The surface this antibody Fv covers is a helix, a neighbouring strand and the loops around them on UPF0201 protein DPC56_05035, from Methanobacteriales.

Target sequence: MECEVKIKTRINATENPRKVLESVLNIFPKIEIKETDNLIQGGGGIEVLEELRESLEERRIRSTARKILYENRIGLKTTFYLNKQAAFIGKVNILEEEISPLGDIKVELISENLKEVIDWLAPKIEDEPQSN

Starting design: VH: QVQLQESGPGLVKPSQTLSLTCSFSGFSLSSPFNGVGWIRQPSGKGLEWLAHITSKDVKYYNPSLKSRLTISKDTSKNQVSLKITSVTAADTAVYFCARIYILLVGMDSWGQGTLVTVSS VL: DIQMTQSTSSLSASVGDRVTITCRASQSSKHFLNWYQQKPGKAVKLLIYWISRLESGVPSRFSGSGSGTDYTLTISSLQQEDFATYFCQQFLNDLYTFGQGTKLEIK

Predicted complex (target, then binder):
Amino acid sequence: MECEVKIKTRINATENPRKVLESVLNIFPKIEIKETDNLIQGGGGIEVLEELRESLEERRIRSTARKILYENRIGLKTTFYLNKQAAFIGKVNILEEEISPLGDIKVELISENLKEVIDWLAPKIEDEPQSN
Amino acid sequence: QVQLQESGPGLVKPSQTLSLTCSFSGFSLSSPFNGVGWIRQPSGKGLEWLAHITSKDVKYYNPSLKSRLTISKDTSKNQVSLKITSVTAADTAVYFCARIYILLVGMDSWGQGTLVTVSS
Amino acid sequence: DIQMTQSTSSLSASVGDRVTITCRASQSSKHFLNWYQQKPGKAVKLLIYWISRLESGVPSRFSGSGSGTDYTLTISSLQQEDFATYFCQQFLNDLYTFGQGTKLEIK
Repeated sequence: MECEVKIKTRINATENPRKVLESVLNIFPKIEIKETDNLIQGGGGIEVLEELRESLEERRIRSTARKILYENRIGLKTTFYLNKQAAFIGKVNILEEEISPLGDIKVELISENLKEVIDWLAPKIEDEPQSN
Repeated sequence: QVQLQESGPGLVKPSQTLSLTCSFSGFSLSSPFNGVGWIRQPSGKGLEWLAHITSKDVKYYNPSLKSRLTISKDTSKNQVSLKITSVTAADTAVYFCARIYILLVGMDSWGQGTLVTVSS
Repeated sequence: DIQMTQSTSSLSASVGDRVTITCRASQSSKHFLNWYQQKPGKAVKLLIYWISRLESGVPSRFSGSGSGTDYTLTISSLQQEDFATYFCQQFLNDLYTFGQGTKLEIK
């Protein structure tokens, strides 16, 4: 299935650009960087999301991610944010809007098959095999 | 278009201080993405990172040499300097400066190097 | 103590050969392992950054791979101009550490 992934985060004057880059790479190691002026900007296809998908295997985080992805849909696009400081230590803290004073990592997903992308990235808990 | 050029004394006597200057063009240390590093290579040997400096004047030194090294910059002149105190024959090497591009986390442009010989 | 080991100091090959140069880190590189090429009389050239990304202007016959502590540089079909010394380099704990180098010589 096809998906365009766009990733963007600011590099503030008080931040180390390498650490901002590392925050992005910790969650999106397959990112293709396009622009680096006062921000890290890049993306790729659906392969960019594979490591995030693994991090979303925890059911509570996945449920939150799924809710945000569906609620933020506009046409063929949805948007979510990751806390930049959490990403620096390799943790996924997913947000529906940008709230941090130094900014967050903005992620846009664009697809003609957006529902399929969301279901692949953050499956419903009831769609999993039950365990005892 | 990024260019770096080392300048140094060529010959230094043991126990003296070695002073090196890196002059560069095509980038600026006013940009947060740029740093400058110093690397040396004794004849027939490998590369050894010595120090680097960021646009915000943060300085990093090779721990094995830290007590003898001082790095500094002059952003308006596009220059970075390195001093090595109390030199011995072991400090005989070709000395390179290089741009550190922060987003590559590496030395993406190098000078041609300058030979420094420590000899009586 | 961060160390980078290139166990092969010299390697002989012929034009057209597939060549693999290895590098082992004493501590895992997460993202930042690079490869450089050095030829006599030439500036040192960055080839590969972030383990596997090709620097601009570097021929596609060069590739990098690895994870954890083991990394490789591969030249898929060796050319005359590729005879040089190759260094791996790790960035970890705010320090740059180079391997000893592997000299690639004509057979």

Every structure and binding outcome here is computed rather than measured. Binder residues are marked HC (heavy chain) or LC (light chain) and numbered sequentially along each chain. Each design is compared with the working design, the best so far.

Q: Is there any binding benefit from F to L at LC position 32?

A: None. It is predicted to be a large liability. LC F32, in CDR-L1, lies against L21, E22 and L25 on the target helix. With leucine, the antibody cannot be placed reliably on the target, which suggests that this patch needs the broad aromatic ring.

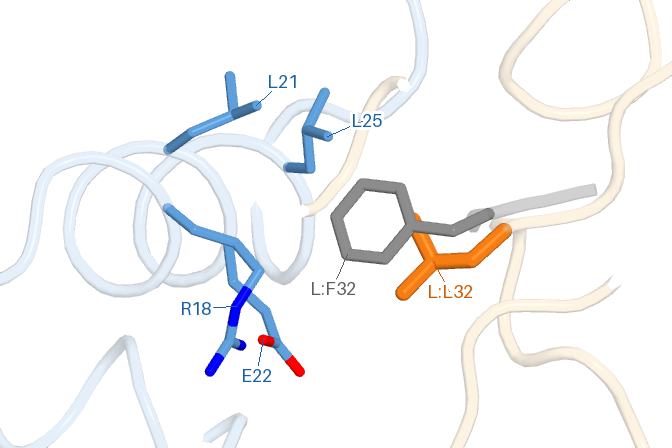
F to L at LC position 32, overlaid on the earlier pose, with the old side chain gray, the new one orange and target R18, L21, E22 and L25 blue. Throughout, dashed lines are the polar contacts of just the one model drawn; some don't hold up in repeat predictions, and the text doesn't count them.

Q: P to W at HC position 32 would impair recognition of the target. True?

A: True, predicted recognition is impaired. This CDR-H1 proline only grazes target P17. Tryptophan rests against target I11 and P17, but neighbouring HC F33 loses its own contact with I11. The bulky ring may gain its place at its neighbour's expense.

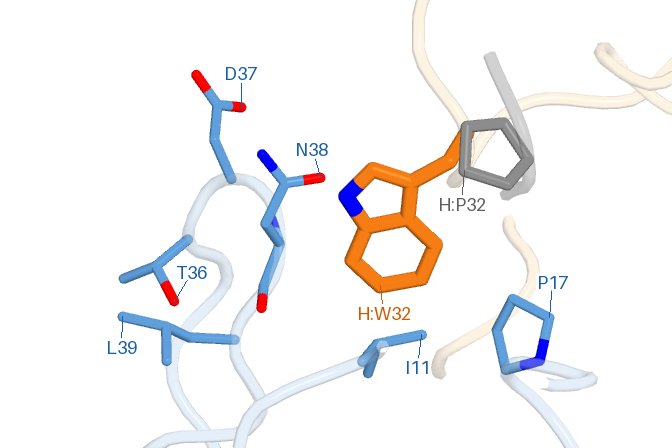
P to W at HC position 32, with target I11, P17 and N38.

Q: The design with F to T at LC position 91 binds better than the working design. Agree or disagree?

A: Agree, it is predicted to bind better, and the substitution is carried forward. The CDR-L3 phenylalanine leans on target R18, which threonine hardly reaches. However, LC D94 now lies against R18 and gains a hydrogen bond to target N16. Removing the ring probably lets these polar residues fit together more closely.

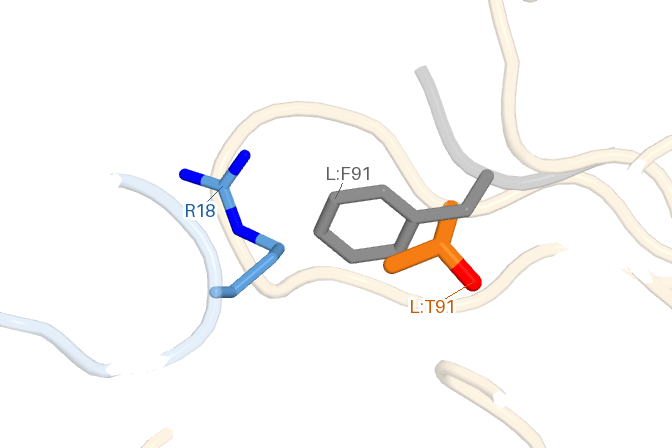
F to T at LC position 91, with target R18.

Q: Does binding benefit from R to E at LC position 53?

A: No, predicted binding is far worse. LC R53, in CDR-L2, hydrogen-bonds to the backbone of target P29 and I31 and forms a salt bridge with target E32. Glutamate keeps none of this and probably repels E32. Contacts gained by HC K56 with target A13 and HC L103 with target I40 do not compensate.

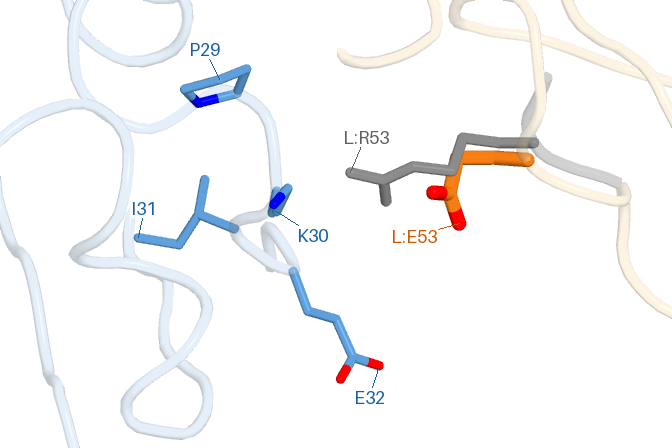
R to E at LC position 53, with target P29, I31 and E32.

Q: D to S at LC position 94 would impair recognition. True?

A: True, and the predicted loss is large. LC D94, in CDR-L3, forms a salt bridge with target R18, rests against it and hydrogen-bonds to target N16. Serine yields no dependable model of the complex, plausibly because a short, neutral side chain cannot balance the arginine's charge.

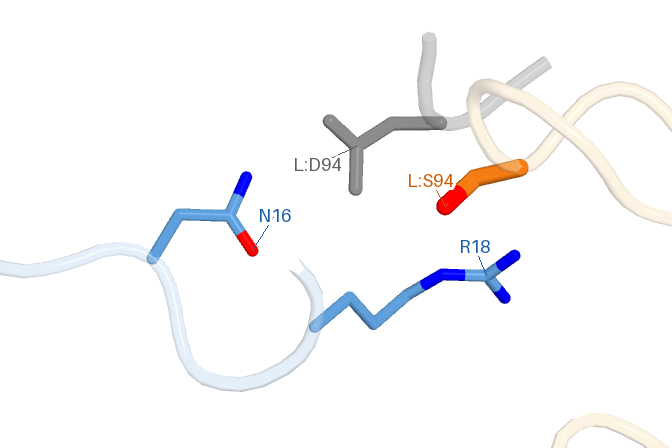
D to S at LC position 94, with target N16 and R18.

Q: R to N at LC position 53 makes a better binder. Agree or disagree?

A: Disagree; it is expected to bind worse. Asparagine loses the arginine's backbone hydrogen bonds and salt bridge, although HC L103 picks up target I40. Avoiding a negative charge seems insufficient: asparagine is polar, but lacks arginine's reach and positive charge.

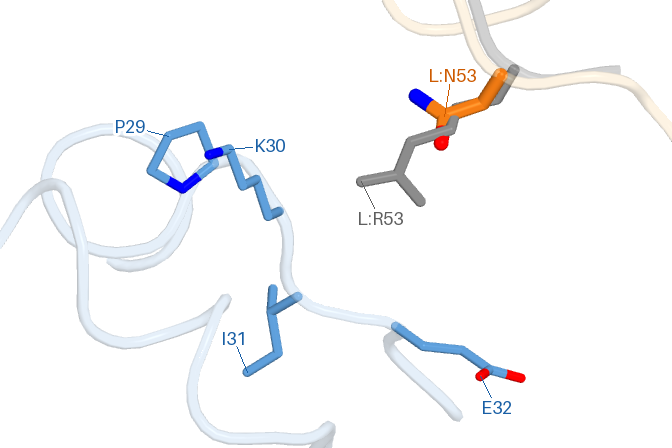
R to N at LC position 53, with target P29, I31 and E32.

Q: Any binding benefit from R to K at LC position 53?

A: None. It is a predicted liability. Lysine preserves the salt bridge with target E32 but loses the hydrogen bonds to target P29 and I31. Charge alone apparently cannot replace arginine's branched tip, which donates hydrogen bonds in several directions.

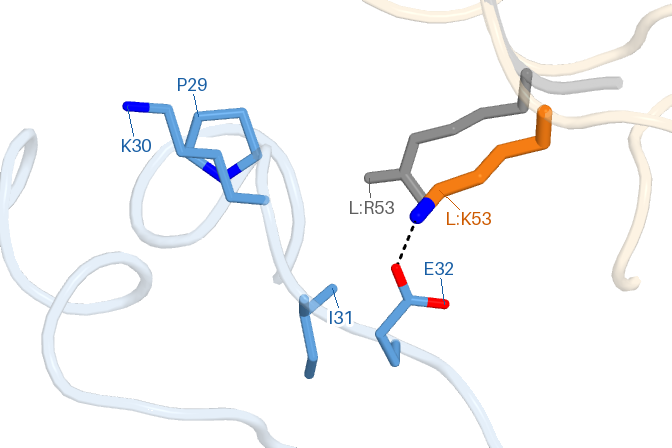
R to K at LC position 53, with target P29, I31 and E32.

Q: S to N at HC position 31, together with G to A at HC position 106, would impair recognition. True?

A: Not true; predicted recognition improves, and both substitutions join the working design. The CDR-H1 serine brushes target E35, while asparagine has no lasting contact in this model. Neither glycine nor alanine, in CDR-H3, has one. The contacts do not explain the gain, and neither substitution can take the credit alone.

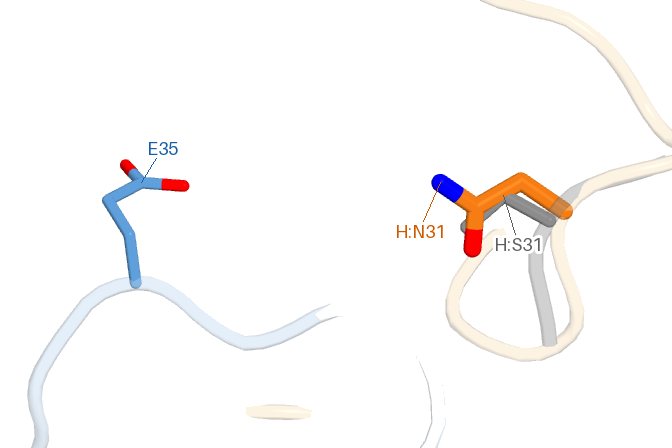
S to N at HC position 31, with target E35.

Q: E to Q at LC position 55 improves on the working design. Agree or disagree?

A: Disagree; modelled binding is about equal, so glutamate stays. Neither side chain at this CDR-L2 position steadily engages the target, which may be why removing the charge matters little.

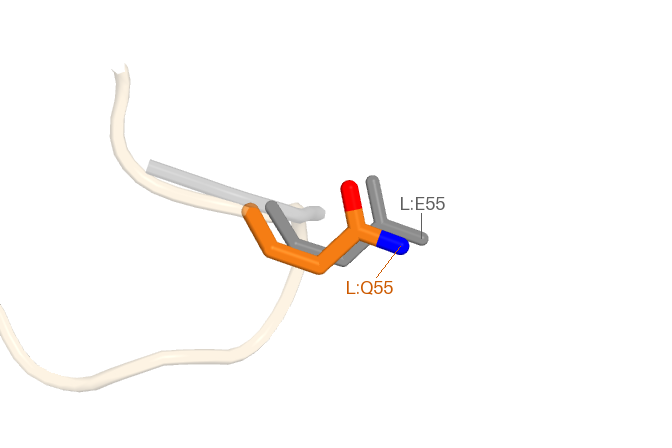
E to Q at LC position 55, with no target residue near enough to show.

Q: Is there any benefit from combining F to M at LC position 32 with D to G at LC position 94?

A: None. Predicted binding is far worse. The pair removes the ring covering target R18, L21, E22 and L25 and the carboxylate holding target N16 and R18, and no reliable binding arrangement emerges. Both positions were sensitive to earlier substitutions, but their shares here cannot be separated.

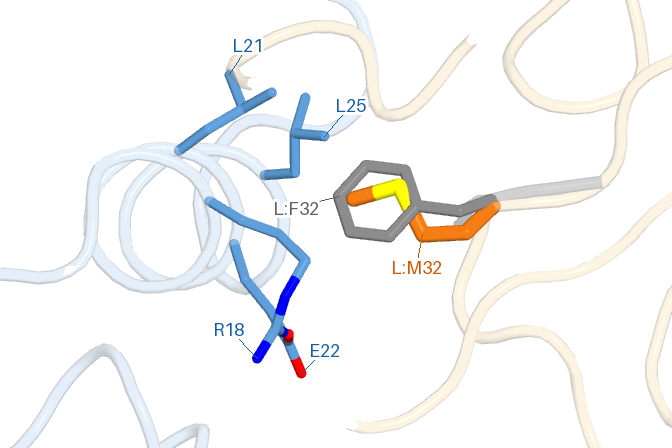
F to M at LC position 32, overlaid on the earlier pose, with target R18, L21, E22 and L25.

Q: H to M at LC position 31 would impair recognition. True?

A: True, computed recognition suffers. This CDR-L1 histidine sits against target L25 and hydrogen-bonds to target N26. Methionine touches target E22, L25 and N26 but gives up that bond. Wider packing seems a poor exchange for the polar contact.

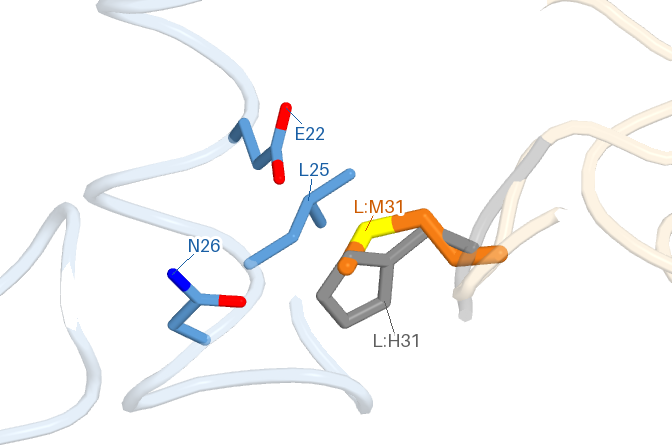
H to M at LC position 31, with target E22, L25 and N26.

Q: L to F at HC position 103 gives a better binder. Agree or disagree?

A: Disagree; it is predicted to bind worse. The CDR-H3 leucine meets target I33, and phenylalanine extends along the strand to K34 and E35 as well. Meanwhile, LC R53 loses its salt bridge with target E32, so the larger ring may disturb the fit nearby.

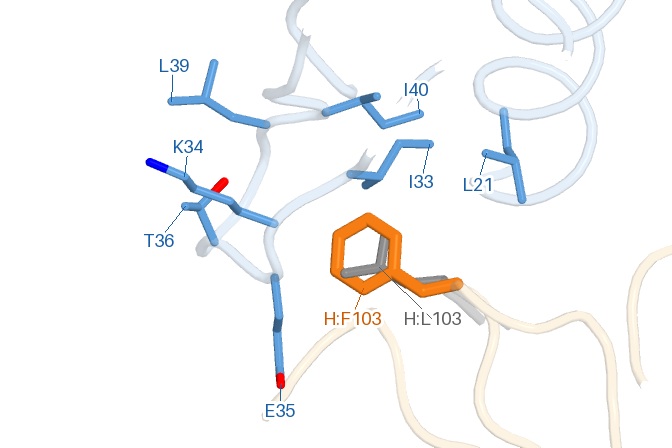
L to F at HC position 103, with target I33, K34 and E35.

Q: Does binding benefit from F to I at HC position 33 plus Y to W at HC position 101?

A: No, the pair is a large predicted liability. HC position 33 trades hydrophobic target I11 for charged target E35. In CDR-H3, tryptophan also presses on E35, which tyrosine only skimmed, and HC L103 loses target I33. Lost hydrophobic packing is a likely cause, though neither substitution is tested alone.

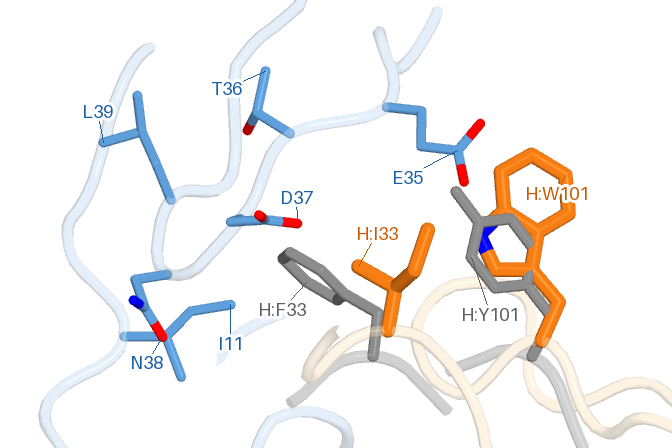
F to I at HC position 33 and Y to W at HC position 101, with target I11 and E35.

Q: F to K at HC position 33 would impair recognition. True?

A: True, recognition is predicted to weaken. Lysine leaves target I11 for target T36 and D37, hydrogen-bonding to the T36 backbone. HC L103 also loses target I33, and LC F32 loses target R18. The phenylalanine's hold on I11 may help seat the wider interface.

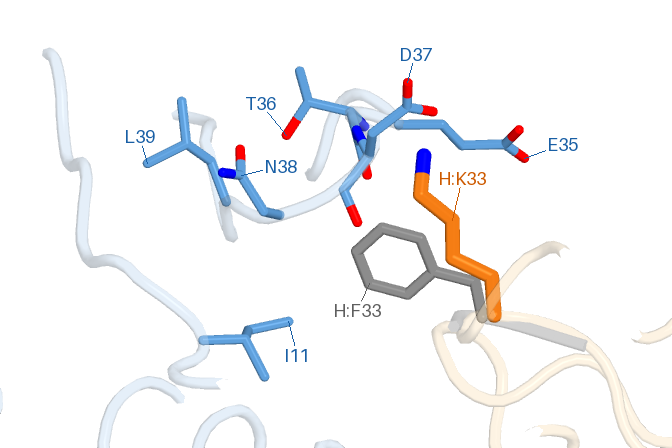
F to K at HC position 33, with target I11, T36 and D37.

Q: The design with P to I at HC position 32 is a better binder. Agree or disagree?

A: Agree, modelled binding is better, and this becomes the working design. Proline only brushes target P17 and N38, whereas isoleucine nestles against target I11 and N38. Unlike tryptophan, it appears compact enough to add packing without displacing HC F33.

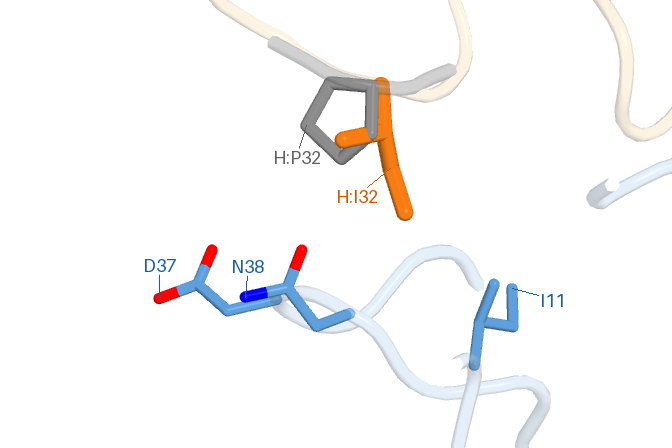
P to I at HC position 32, with target I11, D37 and N38.

Q: Any benefit from W to V at LC position 50 together with D to Q at LC position 94?

A: None. Predicted binding falls sharply. The CDR-L2 tryptophan covers target L21, L25 and I33, and valine holds none of them. Glutamine still touches target R18 but loses the salt bridge and the bond to target N16. LC F32 also loses target L21, and LC R53 its salt bridge, while LC T91 gains a backbone hydrogen bond to R18. Lost bulk and lost charge may both contribute.

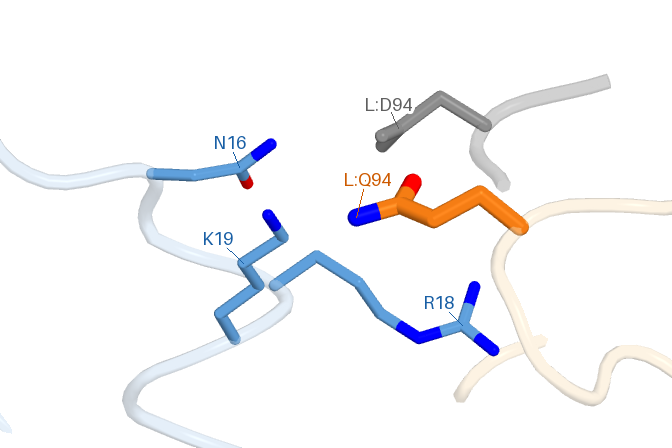
D to Q at LC position 94, with target N16, R18 and K19.

Q: Which design is best overall?

A: It combines F to T at LC position 91 with S to N at HC position 31, P to I at HC position 32 and G to A at HC position 106. It is predicted to bind far better than the start. In its confidently modelled interface, HC N31 and HC Y101 both hydrogen-bond to target E35.

Final design: VH: QVQLQESGPGLVKPSQTLSLTCSFSGFSLSNIFNGVGWIRQPSGKGLEWLAHITSKDVKYYNPSLKSRLTISKDTSKNQVSLKITSVTAADTAVYFCARIYILLVAMDSWGQGTLVTVSS VL: DIQMTQSTSSLSASVGDRVTITCRASQSSKHFLNWYQQKPGKAVKLLIYWISRLESGVPSRFSGSGSGTDYTLTISSLQQEDFATYFCQQTLNDLYTFGQGTKLEIK

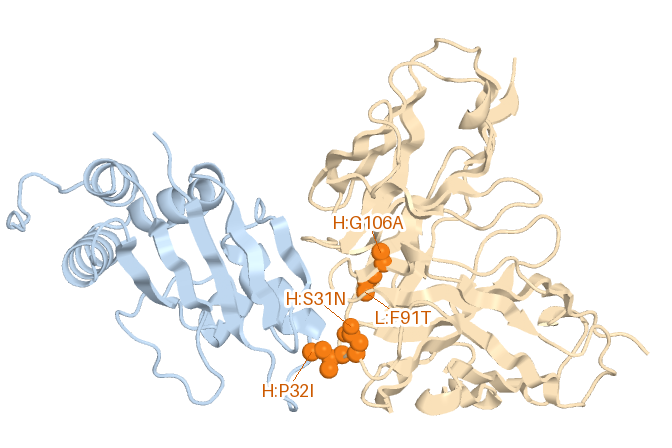
The final complex, with the target pale blue, the binder pale orange and the substituted side chains as orange spheres.

Q: What does this target want from a binder?

A: The predictions favor aromatic rings at LC positions 32 and 50 over target L21 and L25. Around them, they favor specific polar partners: LC D94 for target N16 and R18, LC H31 for target N26, and LC R53 for target E32 and the nearby backbone. At LC position 91, small threonine is preferred to phenylalanine.

On the heavy chain, they favor hydrophobic HC I32 and HC F33 against target I11, HC L103 against target I33, and HC N31 with HC A106 as a pair. They argue against removing the charge at LC position 94, replacing LC R53 even with lysine, or adding large rings at HC positions 32 and 103, where new contacts come at the cost of existing ones.